# Nanobody substitutions against sulfur reduction protein DsrE

Target, sulfur reduction protein DsrE: MSDLKLVLHVSEADRWHAALGNLVNLTALDDVPDVRVVANGSAVYVLQGEHDQLSHMAKAAAKGVVFQVCQNSLKAHDIPEKALPEWAATVPNGVLALAEAQQGGFAYIKP

Starting nanobody, numbered sequentially along the chain: DVQLQASGGGSVQAGGSLRLSCVASQNVESFFWMGWYRQVPGSQRERVALIHKEDTSYAGSVEGRFTISRDNAKNSIYLQMNNLKPEDSAVYYCRANSKGLYWGQGTQVTVSS

Predicted complex (target, then binder):
Amino acid sequence: MSDLKLVLHVSEADRWHAALGNLVNLTALDDVPDVRVVANGSAVYVLQGEHDQLSHMAKAAAKGVVFQVCQNSLKAHDIPEKALPEWAATVPNGVLALAEAQQGGFAYIKP
Amino acid sequence: DVQLQASGGGSVQAGGSLRLSCVASQNVESFFWMGWYRQVPGSQRERVALIHKEDTSYAGSVEGRFTISRDNAKNSIYLQMNNLKPEDSAVYYCRANSKGLYWGQGTQVTVSS
Repeated sequence: MSDLKLVLHVSEADRWHAALGNLVNLTALDDVPDVRVVANGSAVYVLQGEHDQLSHMAKAAAKGVVFQVCQNSLKAHDIPEKALPEWAATVPNGVLALAEAQQGGFAYIKP
Repeated sequence: DVQLQASGGGSVQAGGSLRLSCVASQNVESFFWMGWYRQVPGSQRERVALIHKEDTSYAGSVEGRFTISRDNAKNSIYLQMNNLKPEDSAVYYCRANSKGLYWGQGTQVTVSS
């Protein structure tokens, strides 16, 4: 059904609540669109440890949502890549990843 | 260094069947998920099927006709494609996700009327 491709850009830690609401709704569709999440800025803080929001992200990842985490943001916040969950990939530059996704037909969404 | 090798493509008449295989260079259980994508020339890649542990999901256009499966002993995933339609003609790619995202080489599927 869905030829839709969406890239959600989460750049602030306090926006994950809205982003996760979007992911729950999108992954509950009969024909789930191709969803990518690019996290940069302070949003990367949330992608470590163990907590409810991370569990919800893991559920979205299990349904094929691709999480891409900006390496520059991790370095800026002193977060080692090994702290990320197994389903989170890294990209060298989050802004470039957003541009590449849009060149690949992903619609840009800022929750 | 992860390598994925897709094979099993070919030509078939509408209504026919094909089975695609993807062999990984490491244990397929070590990936968070694996899946199949396809691309028609001039179009974007589209998702076809995913497998995560025992859970599978499919694009609506293939649900009921395609089945993704995993064989851990052979480090492989498969895509069984039944009741093929000309719209299913594409290059098929396998993909794996862990701390990185990995693509296999494509295998051509051609379905004629």

All structures and outcomes here come from computed predictions, and none from measurements of binding.

## Variant 1

Q: What happens when the binder takes F32K in CDR1, Y58D in CDR2 and G100D in CDR3 together?

A: The result is a large predicted loss, so the starting design remains the parent sequence. F32 originally lies against target A61, A62, E86 and W87, while Y58 has no steady contact and G100 only grazes target A89. With the new charged residues, the model cannot place the binder reliably. No single substitution can be blamed.

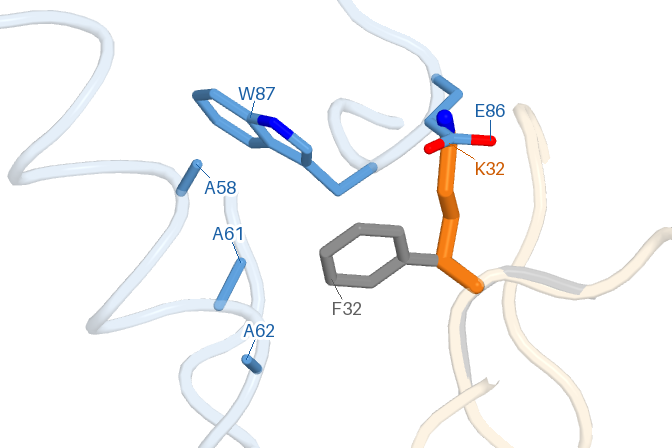
F32K is overlaid on the earlier pose near target A58, A61, A62, E86 and W87, with the old side chain gray, the new one orange and target residues blue. These views use one predicted model apiece and draw its polar contacts as dashes; the description keeps to bonds found in a majority of the models.

## Variant 2

Q: How does L50F, in the binder's CDR2, fare?

A: It is predicted to be tolerated, with no gain, and is not kept. Leucine rests on target G64, and the larger ring also reaches K63. Elsewhere, binder R47 trades a hydrogen bond to the target backbone at P33 for one at G64, binder K99 adds one at target K82, and binder Q44 leaves target K5. These changes may offset one another.

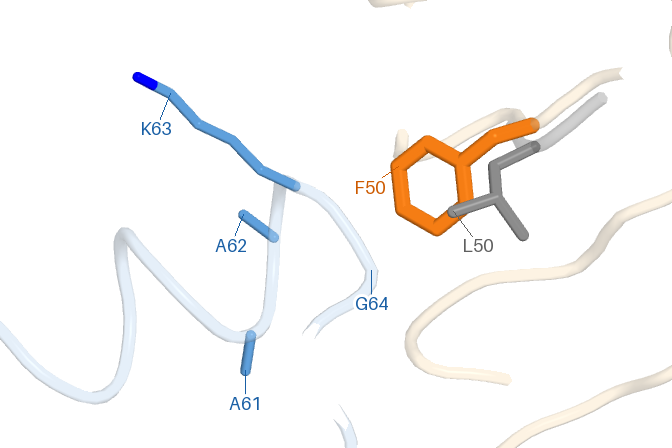
L50F is shown beside target A61, A62, K63 and G64.

## Variant 3

Q: What does L101R do in the binder's CDR3?

A: The variant is far less likely to bind, by the model, and is dropped. Leucine sits against target V66 and A89, whereas arginine leaves no dependable binding arrangement. A charged group probably suits this nonpolar patch poorly.

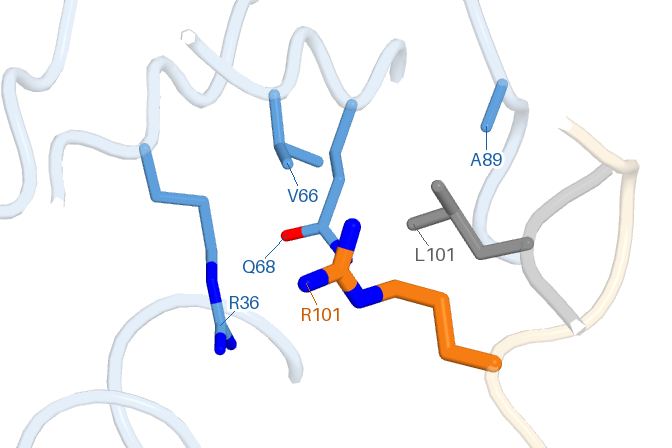
L101R is overlaid on the earlier pose near target R36, V66, Q68 and A89.

## Variant 4

Q: What is the effect of F32M in the binder's CDR1?

A: The predicted effect is negative, and F32 stays. Phenylalanine contacts target A61, A62, E86 and W87, but with methionine the binder's placement becomes uncertain. Both side chains are hydrophobic, which suggests that the flat, rigid ring matters.

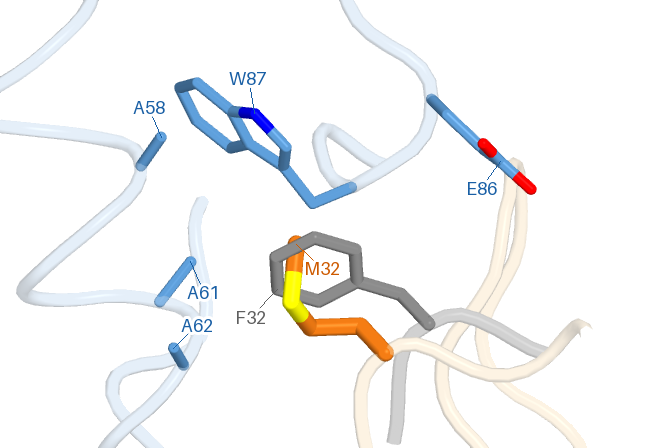
F32M is shown with target A58, A61, A62, E86 and W87.

## Variant 5

Q: How does the binder respond to N97L in CDR3?

A: Predicted binding is about the same, so the parent sequence is unchanged. Asparagine only brushes target W87, while leucine settles against it. A nonpolar side chain suits tryptophan, but the closer contact brings no evident benefit here.

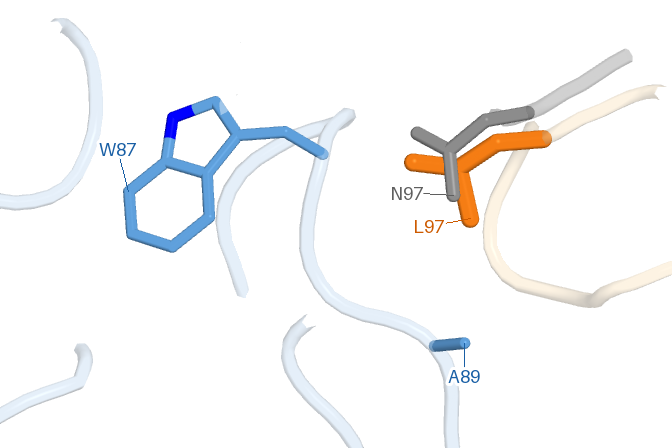
N97L is shown beside target W87 and A89.

## Variant 6

Q: What follows from K99R in the binder's CDR3?

A: This variant is predicted to bind more tightly and becomes the parent sequence. Lysine hydrogen-bonds to the backbone of target L84, lies against E86 and pairs with it backbone to backbone. Arginine keeps all this, adding a hydrogen bond to the target's E81 backbone and contact with K82. Binder R47 also gains contact with target D34. Since the charge is unchanged, the advantage plausibly comes from arginine's broader set of hydrogen-bond donors.

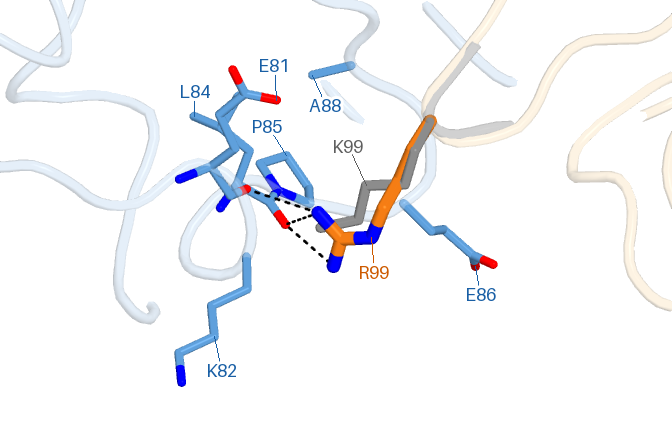
K99R is shown with target E81, K82, L84, P85, E86 and A88.

## Variant 7

Q: What comes of combining V28I in the binder's CDR1 with N97L and G100R in CDR3?

A: The combination is a predicted gain, and all three substitutions are carried forward. Position 28 has no steady target contact before or after, and L97 again lies closer against target W87. Where glycine only skimmed target A89, R100 forms a salt bridge with target E81 and a hydrogen bond to T90. These contacts look favorable, but this variant cannot divide the credit among the substitutions.

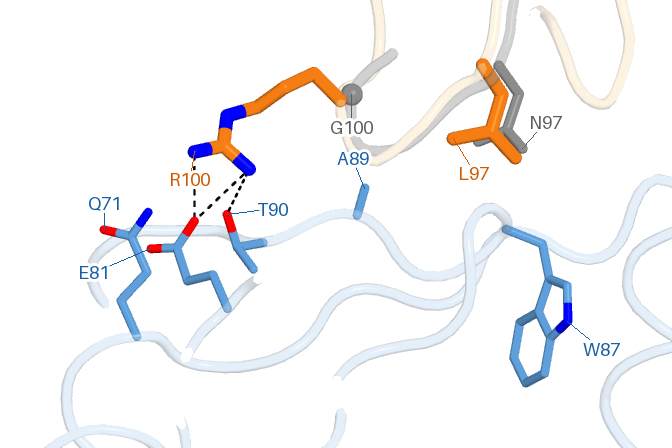
G100R and N97L are shown with target Q71, E81, W87, A89 and T90.

## Variant 8

Q: How does L50R in the binder's CDR2 compare with the parent sequence?

A: It is predicted to bind more weakly, so leucine stays. L50 now only brushes target K63 and G64, whereas arginine rests against G64. That closer contact does not explain the loss, though a positive charge near target K63 may be unfavorable.

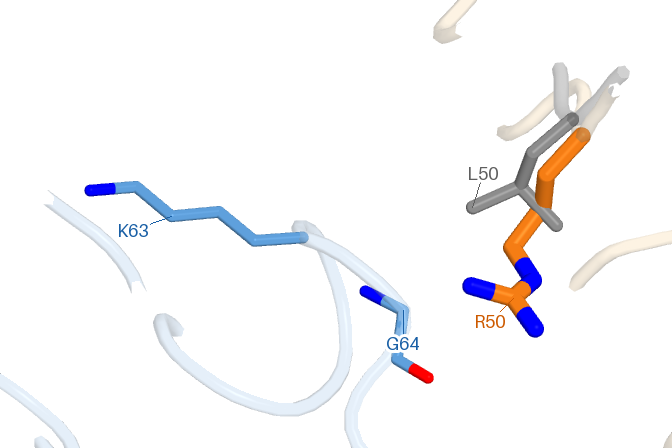
L50R is shown beside target K63 and G64.

## Variant 9

Q: What happens with W33I in the binder's CDR1?

A: The substitution is predicted to be strongly advantageous and joins the parent sequence. Tryptophan lies against target V66, while the smaller isoleucine only grazes A61, A62 and G64. Binder L97 now reaches target V66, and binder R99 recovers a lapsed hydrogen bond to the target's E81 backbone and pairs backbone to backbone with T90. Removing the bulky ring may let CDR3 seat more closely.

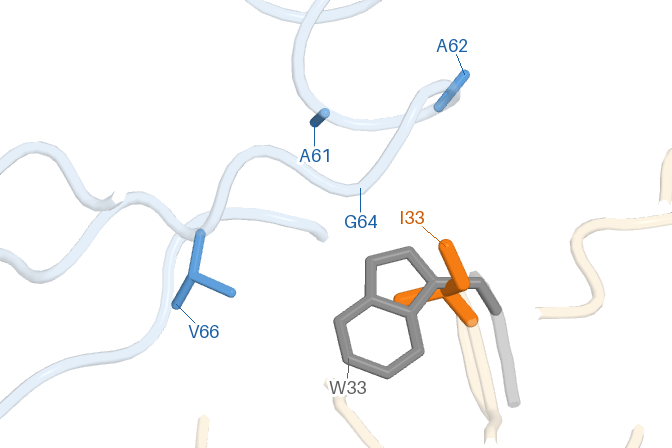
W33I is shown with target A61, A62, G64 and V66.

## Variant 10

Q: What does the model make of L97P in the binder's CDR3?

A: It predicts a large loss, and the variant is discarded. Leucine spans target V66 and W87, but proline yields no reliable complex. Proline restricts the backbone and lacks an amide hydrogen, so it may distort the loop as well as remove leucine's contacts.

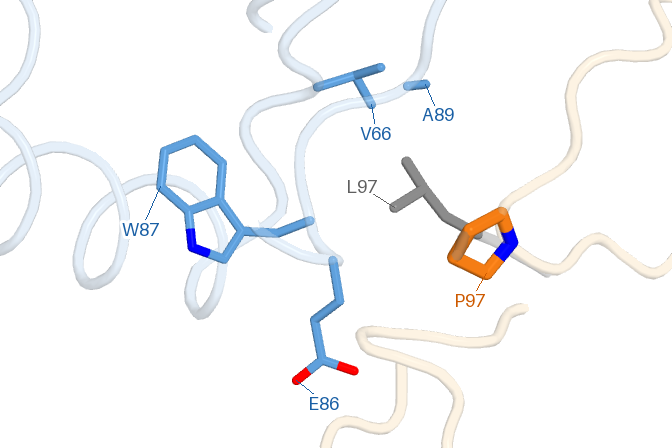
L97P is overlaid on the earlier pose near target V66, E86, W87 and A89.

## Variant 11

Q: How does L50V in the binder's CDR2 turn out?

A: Its predicted effect is negative, and L50 is retained. Leucine lightly touches target M1, K63 and G64, while the shorter valine misses M1. Binder R47 loses its contact with target M1, binder Y58 its backbone hydrogen bond to that residue, and binder R99 its bond to the target's E81 backbone. Leucine may therefore help position other parts of the interface.

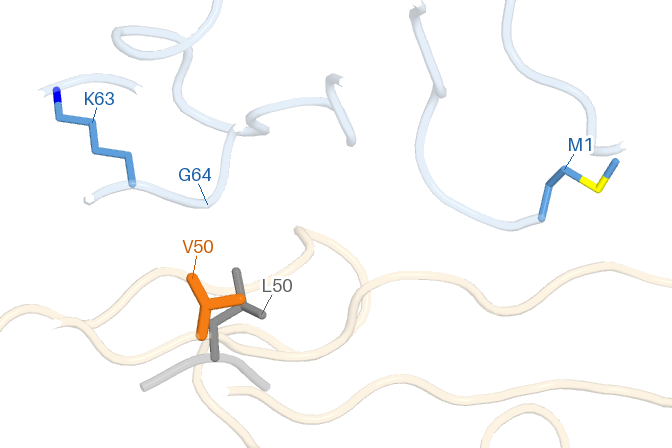
L50V is shown with target M1, K63 and G64.

## Variant 12

Q: What is the outcome of S57L in the binder's CDR2?

A: The prediction hardly changes, and serine stays. Leucine turns a glancing contact with target M1 into fuller contact with M1 and K63. A chain terminus and a lysine are often mobile, which may be why covering them adds little.

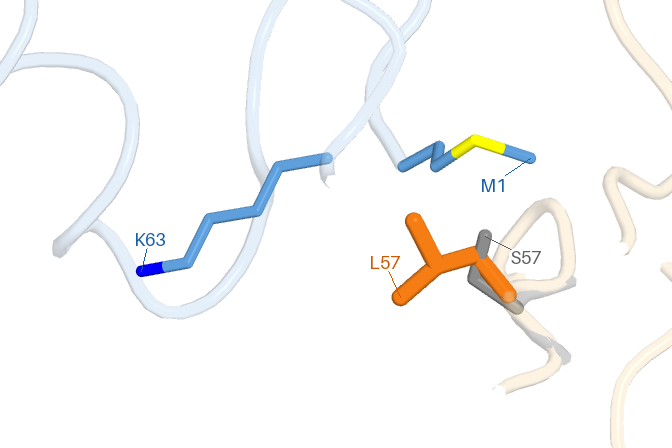
S57L is shown beside target M1 and K63.

## Variant 13

Q: What does S30T do in the binder's CDR1?

A: It is predicted to be neutral and is not adopted. Serine and threonine both merely skim target E86, so the added methyl group seems to find nothing to engage.

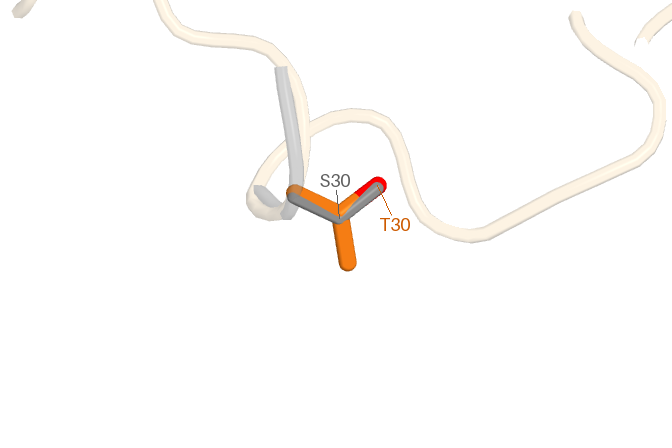
S30T is shown with no target residue close enough to be drawn.

## Variant 14

Q: How does R95K in the binder's CDR3 fare?

A: By the model, the variant is less likely to bind, so R95 remains. Either side chain only brushes target V66. With lysine, however, binder L97 loses contact with V66, and binder R99 loses its hydrogen bond to the target's E81 backbone. Arginine may support the shape of CDR3 in a way that positive charge alone cannot.

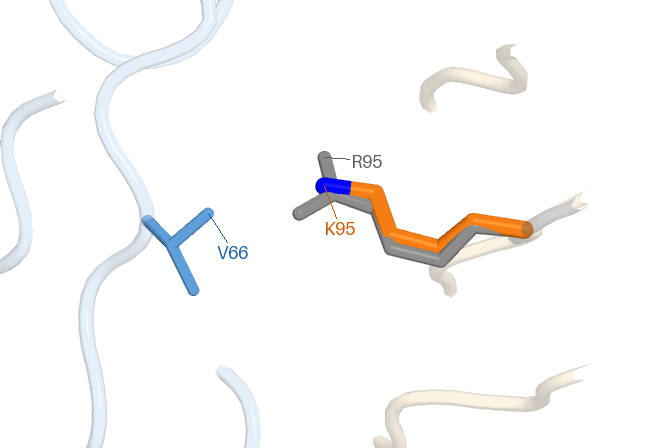
R95K is shown beside target V66.

## Variant 15

Q: What results from H52V in the binder's CDR2?

A: The substitution is predicted to be severely damaging and is rejected. Histidine and valine both rest against target A62, so the contacts do not explain the result. Histidine's flat shape or polarity may supply something that branched valine lacks.

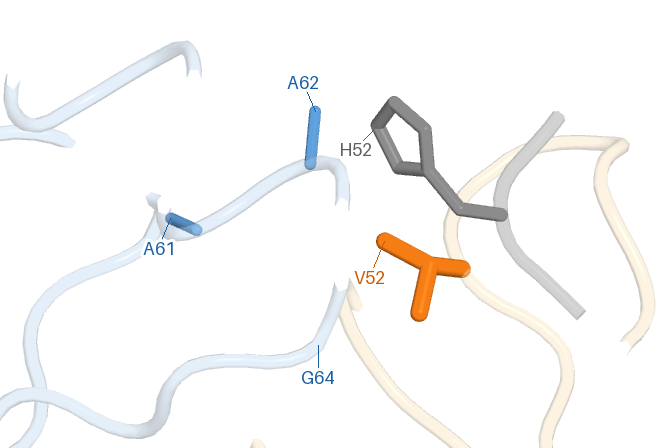
H52V is shown with target A61, A62 and G64.

## Variant 16

Q: What does F32M in the binder's CDR1 do in the current parent sequence?

A: It causes a large predicted loss, and phenylalanine is kept. The ring still lies against target A61, A62, E86 and W87, and methionine again leaves the binder without a dependable placement. The substitutions adopted since variant 4 do not appear to reduce the need for this ring.

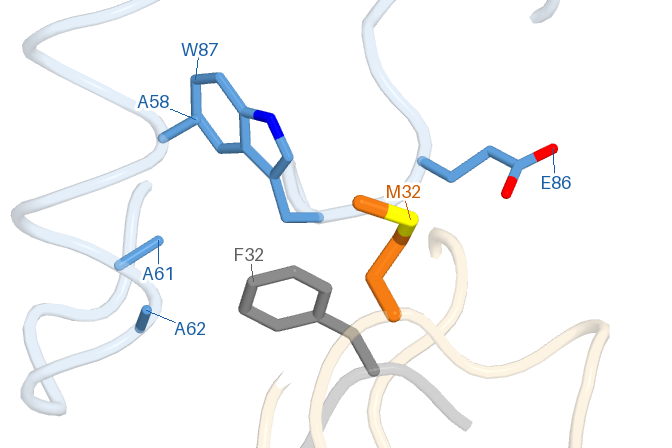
F32M is shown near target A58, A61, A62, E86 and W87.

## Variant 17

Q: What happens when L97N restores the starting residue in the binder's CDR3?

A: The variant is predicted to bind more weakly, so L97 stays. Leucine sits against target V66 and W87, whereas asparagine only grazes W87 and A89. Binder R99 also loses its hydrogen bond to the target's E81 backbone. This isolates a benefit of leucine that was absent in variant 5, perhaps because it reaches V66 only after W33I.

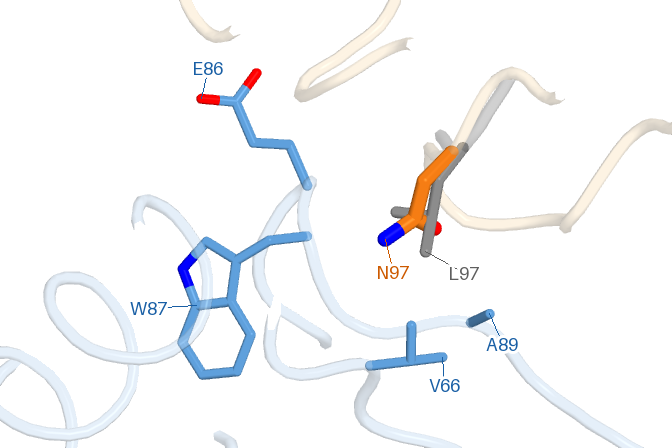
L97N is shown with target V66, E86, W87 and A89.

## Variant 18

Q: What is the effect of R100Y in the binder's CDR3?

A: It is predicted to be tolerated, without advantage, and the parent sequence stands. Arginine's salt bridge to target E81 and hydrogen bond to T90 give way to light contact with Q71, E81, A89 and T90. Binder R99 loses its contacts with target E86 but gains hydrogen bonds to the backbone of P85 and A88. The salt bridge thus seems dispensable, possibly because this rearrangement compensates.

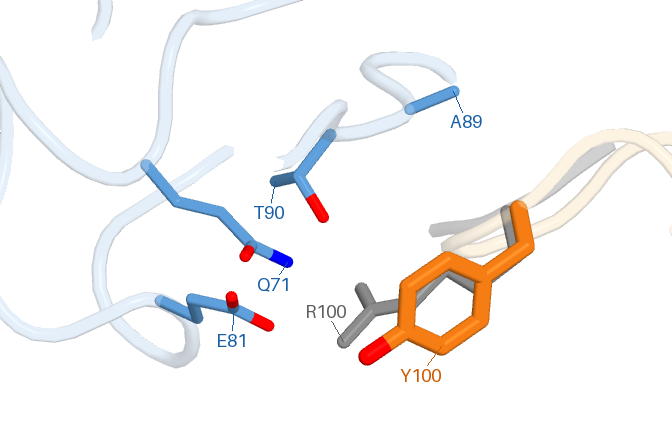
R100Y is shown with target Q71, E81, A89 and T90.

## What the predictions favor against DsrE

The best design carries V28I, W33I, N97L, K99R and G100R: DVQLQASGGGSVQAGGSLRLSCVASQNIESFFIMGWYRQVPGSQRERVALIHKEDTSYAGSVEGRFTISRDNAKNSIYLQMNNLKPEDSAVYYCRALSRRLYWGQGTQVTVSS

By the model, it is far more likely to bind than the starting nanobody, and its interface is confidently predicted.

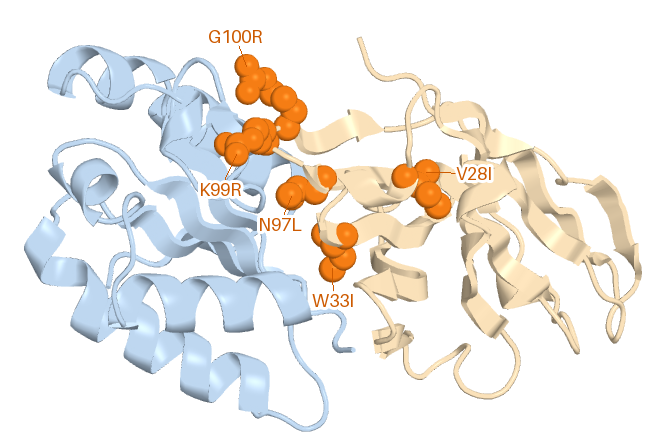
The final complex is shown with the target pale blue, the binder pale orange and the side chains that differ from the start as orange spheres.

The predictions favor a phenylalanine ring at binder position 32, against target A61, A62, E86 and W87, and histidine at 52, against target A62. They favor nonpolar leucines at 97 and 101 around target V66, with L97 also covering W87, and isoleucine over bulky tryptophan at 33. Arginine is preferred at 99, where it hydrogen-bonds to the target backbone at E81 and L84. Binder L50 and R95 are worth keeping despite their light contacts.

The modelled interface also includes framework salt bridges from binder E46 and R47 to target K5 and D34, respectively, although no variant tests them. Binder position 100 accepts arginine or tyrosine, and positions 30 and 57 tolerate the substitutions tried.

The predictions disfavor methionine at binder position 32, arginine or valine at 50, valine at 52, lysine at 95, proline or a return to asparagine at 97, and arginine at 101. Added contact alone is a poor guide, since a substitution's predicted value often seems to depend on how the neighboring residues meet the target.